# Side-chain swaps in a nanobody against a DUF385 protein

The target is a DUF385 domain-containing protein from Streptosporangiaceae, and the sequence used may cover just one domain.

Target sequence: MGGVIGRRRPPVVIPSTPWYTRFWLRLFNPLMRAEIRKGAYTRSMENLILLHFTGRKSGRLYEVPVMKQDLGGRVGVLTEAGWRANFRGGMDIEVTDRGVRRPMTARLETDPEALADLAQEILAESGRAGLERLGIVLTVPRDPTRGELTEAVRRHGTGVVFLTPRD

Starting nanobody (VHH) sequence: QVQLQESGGGLVQAGGSLRLSCAASGSIFNIVITGWYRQAPGKQRELVAHSIFERITEYADSVKGRFTISRDNAKNTVYLQMNSLKPEDTAVYYCNAAKAFSPDVPIEYWGQGTQVTVSS

In silico complex, binder last:
């Protein structure tokens, strides 16, 4: 959201998630888990995957639908959810993608400098439009500076869970 | 960035049909929710139909059985088929789409709207 009275918006913003979108996505989770397991994907489900892991502290079994993305040649998931903390320092998990369950390592990245570097890679590779993969919206018609990207990430608390195959 | 452009509105007699189109252009990757909303004069904008992951459709009670949302992925176009139109369906109809890069970070896009007027 932009400034109120007399304030200029920051040039780089990561907007908050609307409540109704979170509501609709939560309503779907059981159905989406079933659809991911079946593997009969629509175009809209192209990047939909299911994470399987056990919470480090709770012992709770998680099966979480998420959207995978190509983030600078790596596969990752953008999330603000609390369960992402389980992946600090890396965690061996399983991922179901199009009905196929595979072993992967999930690793959380929250360092604003590291994520700003990633944003710069995406900007170089895919242009300004590619920054939306990190939830980034530009309020100015120019490319952002690295400092502007770093500050936006720091302000918002952005996190990316990177997924790498295991053998 | 996604641009959405509605078409197909107009004047129609009660009992008639219209098909609204919403053409999507720009970066359409990861559009997972498409929908139609409407706003009659002096009223709040209300949901007419959602299509979610192309698996779940939801309709306002007032249009169930009469309206159908659909999508042509080859043309990047969303449709609203409106049958058995009533004067109370008169409104500006807006196309809506949401990209999701995770459940927590959606980006929404809106069209400019198209007028539908149903005469008795």
């Amino acid at each position: 959201m932009g400034g109120v009275i007399g304030r200029r918006r920051p040039p780089v913003v990561i907007p908050s998630t609307p409540w109704y979108t979170r509501f609709w996505l939560r309503l779907f989770n059981p159905l989406m888990r079933a659809e991911i397991r079946k593997g009969a994907y629509t175009r809209s489900m192209e990047n939909l995957i299911l994470l399987h892991f056990t919470g480090r502290k709770s012992g709770r079994l998680y099966e979480v639908p998420v959207m995978k993305q190509d983030l600078g040649g790596r596969v990752g998931v953008l999330t603000e959810a609390g369960w992402r903390a389980n992946f600090r320092g890396g965690m061996d998990i399983e991922v179901t993608d199009r009905g196929v369950r595979r072993p992967m390592t999930a690793r959380l990245e929250t360092d604003p400098e590291a994520l700003a570097d990633l944003a710069q890679e995406i900007l170089a590779e895919s242009g300004r439009a590619g920054l939306e993969r990190l939830g980034i919206v530009l309020t100015v018609p120019r490319d952002p500076t690295r400092g502007e990207l770093t500050e936006a990430v720091r302000r918002h608390g952005t996190g990316v869970v990177f997924l790498t195959p295991r053998d | 960035q996604v641009q959405l452009q509605e078409s197909g509105g107009g004047l129609v007699q009660a009992g008639g049909s219209l098909r609204l189109s919403c053409a999507a252009s720009g970066s359409i990757f990861n559009i997972v929710i498409t929908g139609w909303y409407r706003q009659a004069p002096g009223k709040q904008r209300e949901l007419v139909a959602h299509s979610i992951f192309e698996r779940i459709t939801e309709y306002a009670d007032s249009v169930k059985g009469r309206f159908t949302i659909s999508r042509d992925n080859a043309k990047n176009t969303v449709y609203l088929q409106m049958n058995s139109l009533k004067p109370e369906d008169t409104a500006v109809y807006y196309c809506n789409a949401a990209k999701a890069f995770s459940p927590d970070v959606p980006i929404e896009y809106w069209g400019q709207g198209t007028q539908v007027t149903v005469s008795s």

The target site combines helical residues (including T21, M32, S44, M45 and E132), strand residues (V64 to M67, L78 and T79) and loop residues (T17, T42 and E80). Numbering is sequential along each chain, not by an antibody scheme. All structures and binding effects here are computed predictions, not experimental findings. Each mutant is made from the running best, initially the starting nanobody, and compared with it.

## CDR3 near target E132 and T79

The first mutant carries Y109T, replacing a tyrosine that only grazes target E132. Predicted binding worsens. The threonine makes no stable contact, and binder S27, K99 and F101 lose their interactions with target E132. The tyrosine may therefore help position other binder residues.

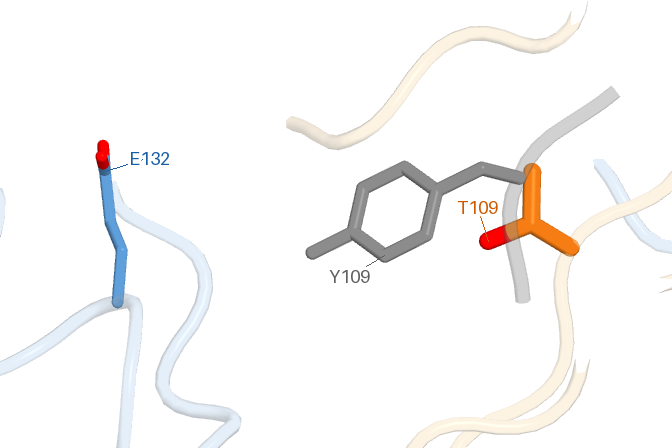
Y109T beside target E132, with the old side chain gray, the new one orange and the target blue. The close-ups each come from a single predicted structure, whose polar contacts are dashed; the text counts only contacts that most of the models share.

D104Y replaces an aspartate that hydrogen-bonds to target T79 and the backbone of E80 and A81. Carrying it, the binder is predicted to bind worse than the running best. The tyrosine keeps only the position's backbone bond to target T17, probably because a bulky ring cannot reproduce the bonding of a compact carboxylate.

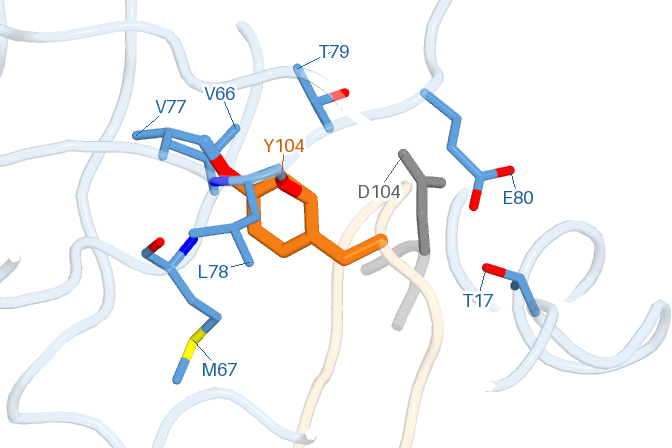
D104Y with target T17, L78, T79 and E80.

## CDR2 and CDR3 along the target helices

F53H alters a CDR2 phenylalanine that lies against target M32, S44, M45, L48 and M67 and bonds through its backbone to T42. Predicted binding moves sharply downward. The histidine cannot be placed reliably, so its contacts are unknown. A polar ring plausibly suits this methionine-rich patch poorly.

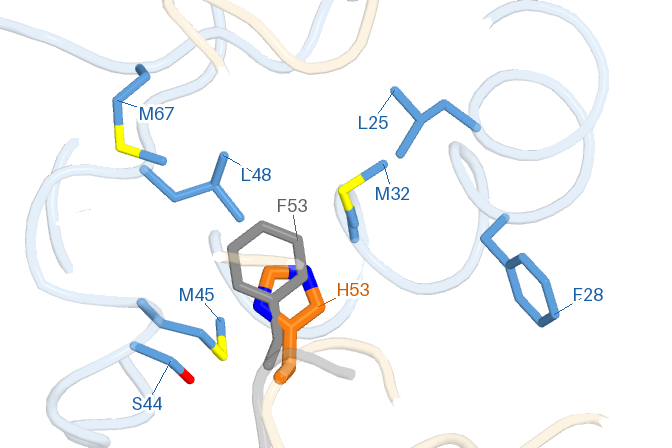
F53H with target M32, S44, M45, L48 and M67.

P106Y replaces a CDR3 proline resting on target T17 and T21. Modelled binding is improved, and this mutant becomes the running best. The tyrosine keeps those contacts, reaches target L25 and forms a backbone hydrogen bond to T17. The gain may come from the larger ring and from a backbone NH, which proline lacks.

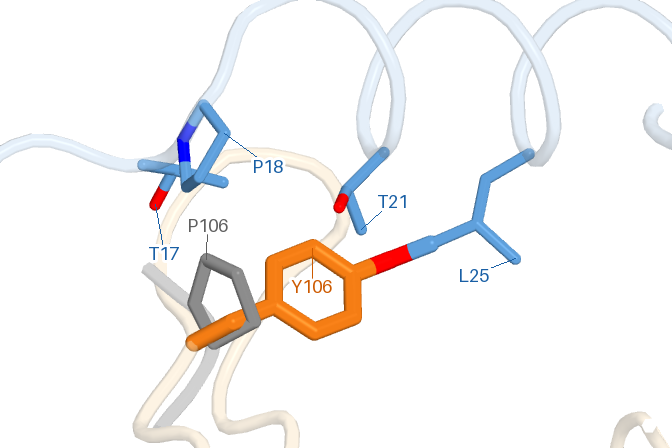
P106Y with target T17, P18, T21 and L25.

F53A removes the binder ring from the patch around target M32 and M45. Predicted binding deteriorates. Alanine touches only target F28 and M45, and the backbone bond to T42 disappears. A methyl group seems too small to cover this surface.

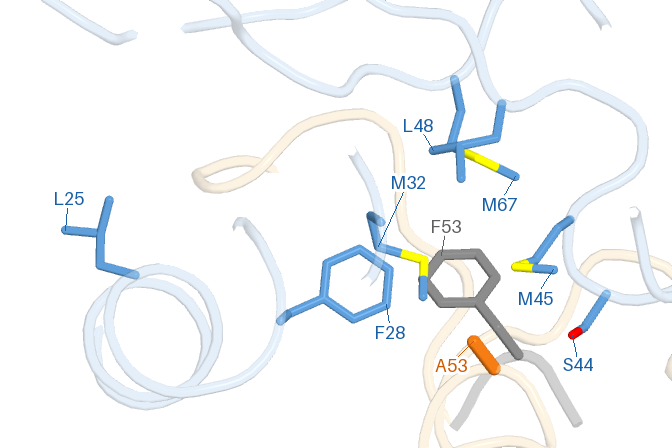
F53A with target F28, M32, M45, L48 and M67.

Y106F removes the hydroxyl from the tyrosine contacting target T17, T21 and L25. The computed verdict is neutral, and the running best keeps tyrosine. Phenylalanine retains the interactions with target T17 and T21 but not L25, suggesting that neither the hydroxyl nor the L25 contact is essential.

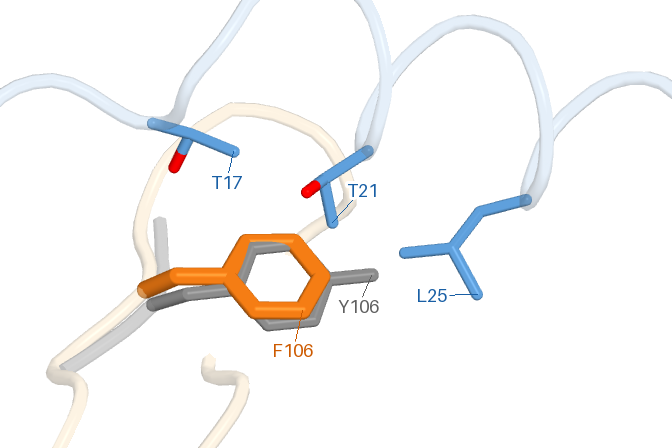
Y106F with target T17, T21 and L25.

The next mutant pairs F53I, at the methionine-rich patch, with P103V, at a CDR3 proline that brushes target R22, L25, P65 and V66. Predicted binding worsens. Isoleucine keeps the backbone bond to target T42 but lies against M45 alone, while valine makes only glancing contacts. Reduced coverage of the patch is a likely cause, although losing proline's rigidity could also contribute.

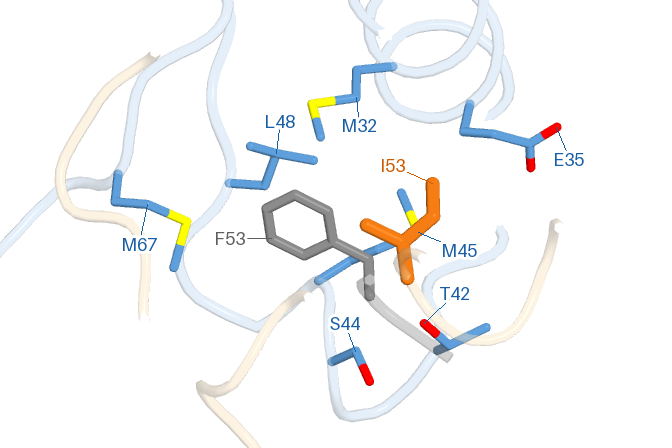
F53I with target M32, T42, M45, L48 and M67.

## Polar contacts at target E132 and S44

K99H and F101I together alter a CDR3 lysine salt-bridged to target E132 and a phenylalanine touching target Q69, E132 and R133. This mutant is expected to bind worse than the running best. Histidine meets target R133 and forms no salt bridge. Isoleucine shifts to target L78, L134 and G135, with a backbone bond to Q69. The lost charge pair, the lost phenyl ring or both could be responsible.

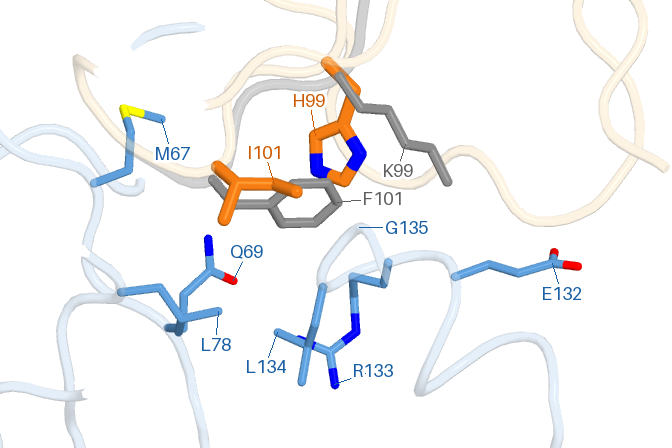
K99H and F101I with target Q69, L78, E132, R133 and G135.

E54G removes a CDR2 glutamate that sits against target T42 and hydrogen-bonds to S44 and the backbone of R43 and S44. Predicted binding falls steeply. Glycine only skims target S44, and binder R55 loses its bond to the backbone of target A40. The carboxylate probably anchors CDR2, which glycine may also make more flexible.

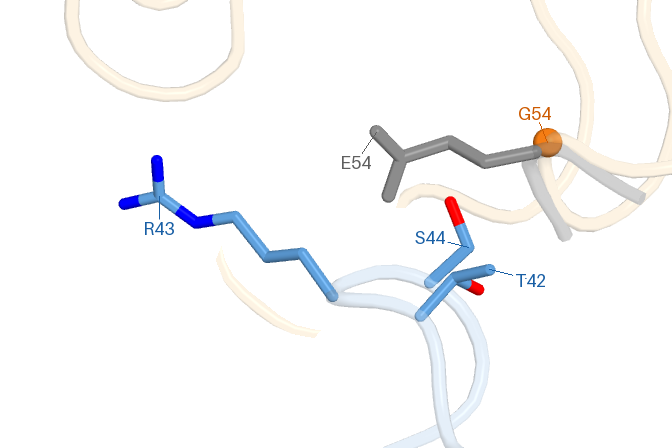
E54G with target T42, R43 and S44.

## The target strands and neighboring surfaces

A100F enlarges a CDR3 alanine that scarcely reaches target M67. Modelled binding is improved, and the swap joins P106Y in the running best. The ring contacts target M32, L48, P65, V66 and M67. It likely buries hydrophobic surface that alanine leaves uncovered.

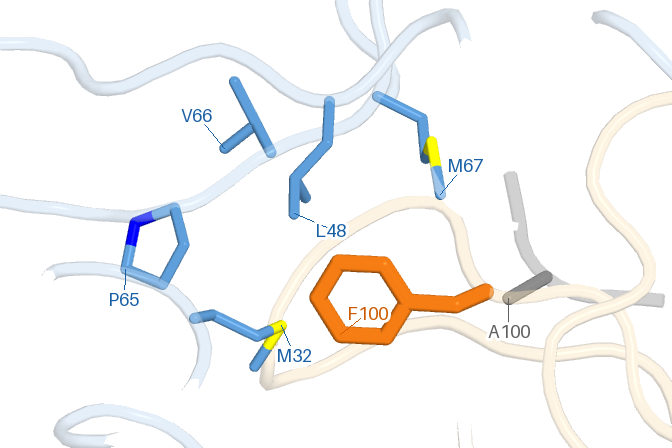
A100F with target M32, L48, P65, V66 and M67.

F53L comes with V105R in CDR3. The phenylalanine now touches target M32, S44 and M45, and the valine touches target L78, T79 and E80. Predicted binding holds steady, and neither swap is kept. Leucine contacts target L31, M32 and M45 and preserves the backbone bond to T42. Arginine forms a salt bridge with target E80 and hydrogen-bonds to T158 and the G135 backbone. Leucine may be an adequate hydrophobic substitute, or arginine's gains may offset its cost.

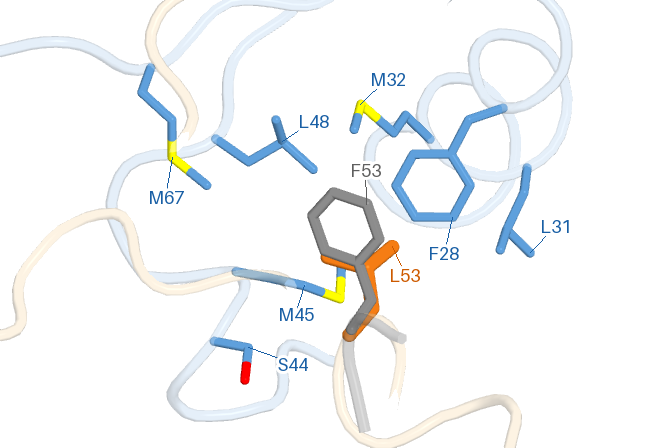
F53L with target L31, M32, S44 and M45.

N30M and P103L replace a CDR1 asparagine that hydrogen-bonds to target N47 and touches M67, and a proline now resting on target V64 and P65. The computed verdict is unfavorable. Methionine touches target N47 without the bond, leucine moves to target L25, and binder F100 loses contact with target M32 and V66. The missing bond or a reshaped CDR3 could explain the decline.

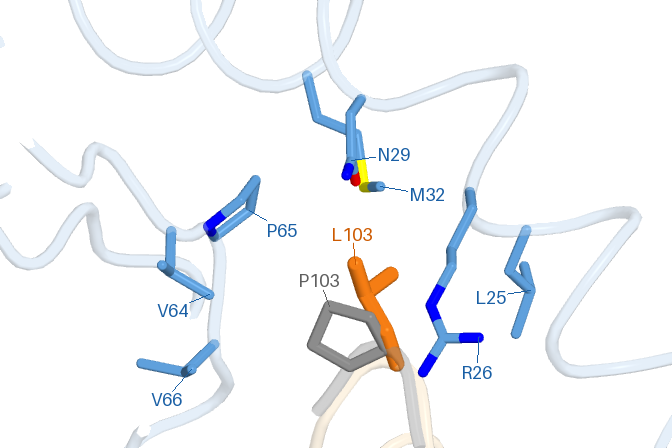
P103L with target L25, M32, V64, P65 and V66.

## CDR3 between target E80 and E132

I28T and I107F change a CDR1 isoleucine with no lasting target contact and a CDR3 isoleucine touching target G135. Predicted binding improves, and both swaps enter the running best. Threonine also stays clear of the target, while phenylalanine spans target P15, E132 and G135. The broader ring contact is a plausible explanation, but neither swap is tested alone.

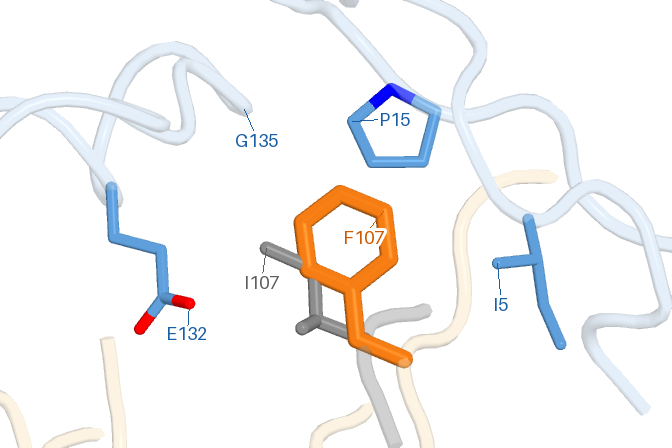
I107F with target P15, E132 and G135.

I56L and V105Y replace a CDR2 isoleucine beside target L31 and the valine beside target L78, T79 and E80. This mutant is predicted to bind like the running best, which stays unchanged. Leucine keeps the contact with target L31, and tyrosine keeps those with L78 and E80. The extra bulk appears to find little new surface.

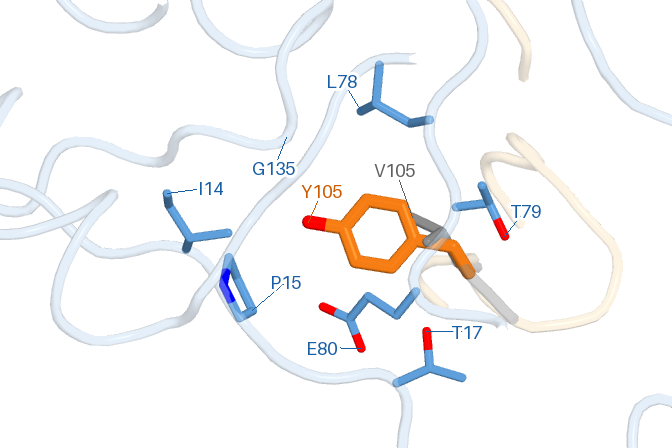
V105Y with target L78, T79 and E80.

K99H, now alone, replaces the lysine salt-bridged to target E132. Predicted binding moves downward. Histidine still touches target E132, but the salt bridge is gone, as is binder F107's contact with that residue. A shorter, mostly uncharged side chain is probably a poor partner for the glutamate, which also fits the earlier result with F101I.

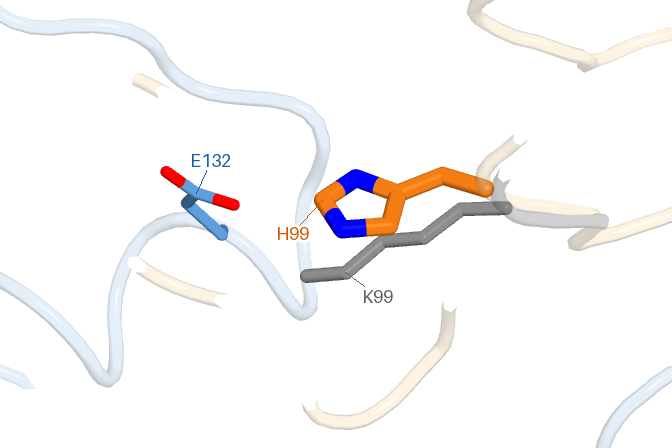
K99H with target E132.

## The interface as a whole

The best design carries I28T, A100F, P106Y and I107F. It is predicted to bind far better than the starting nanobody, and its interface is modelled with confidence.

Final sequence: QVQLQESGGGLVQAGGSLRLSCAASGSTFNIVITGWYRQAPGKQRELVAHSIFERITEYADSVKGRFTISRDNAKNTVYLQMNSLKPEDTAVYYCNAAKFFSPDVYFEYWGQGTQVTVSS

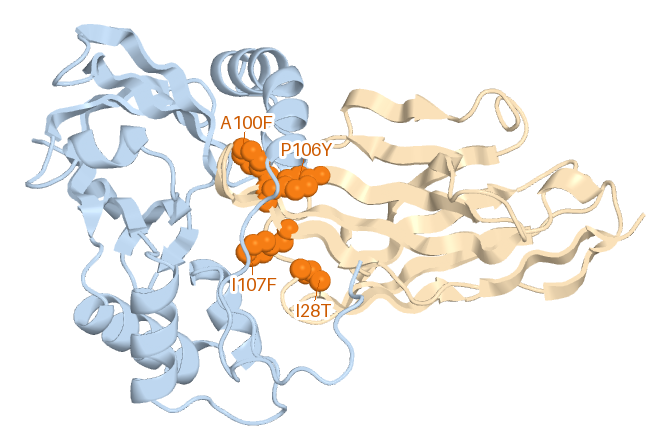
The final complex, with the target pale blue, the binder pale orange and side chains that differ from the start as orange spheres.

The predictions favor a binder that combines broad hydrophobic contact with specific polar anchors. In CDR3, they favor phenylalanine at 100 against target M32 and P65 to M67, and tyrosine or phenylalanine at 106 beside target T17 and T21. Phenylalanine at 107 is supported only in combination with I28T. Binder position 53 favors a large hydrophobic side chain against target M32 and M45: phenylalanine, or possibly leucine, which is tolerated alongside V105R.

The favored anchors are binder E54 at target R43 and S44, binder D104 at target T79 to A81, and binder K99 at target E132, with binder Y109 retained nearby. Binder positions 56 and 105 appear more tolerant.

The predictions argue most strongly against histidine at 53 and glycine at 54, and also against F53A, K99H, D104Y and Y109T. F53I, F101I, N30M and replacements of binder P103 warrant caution, though each is seen only in a double mutant.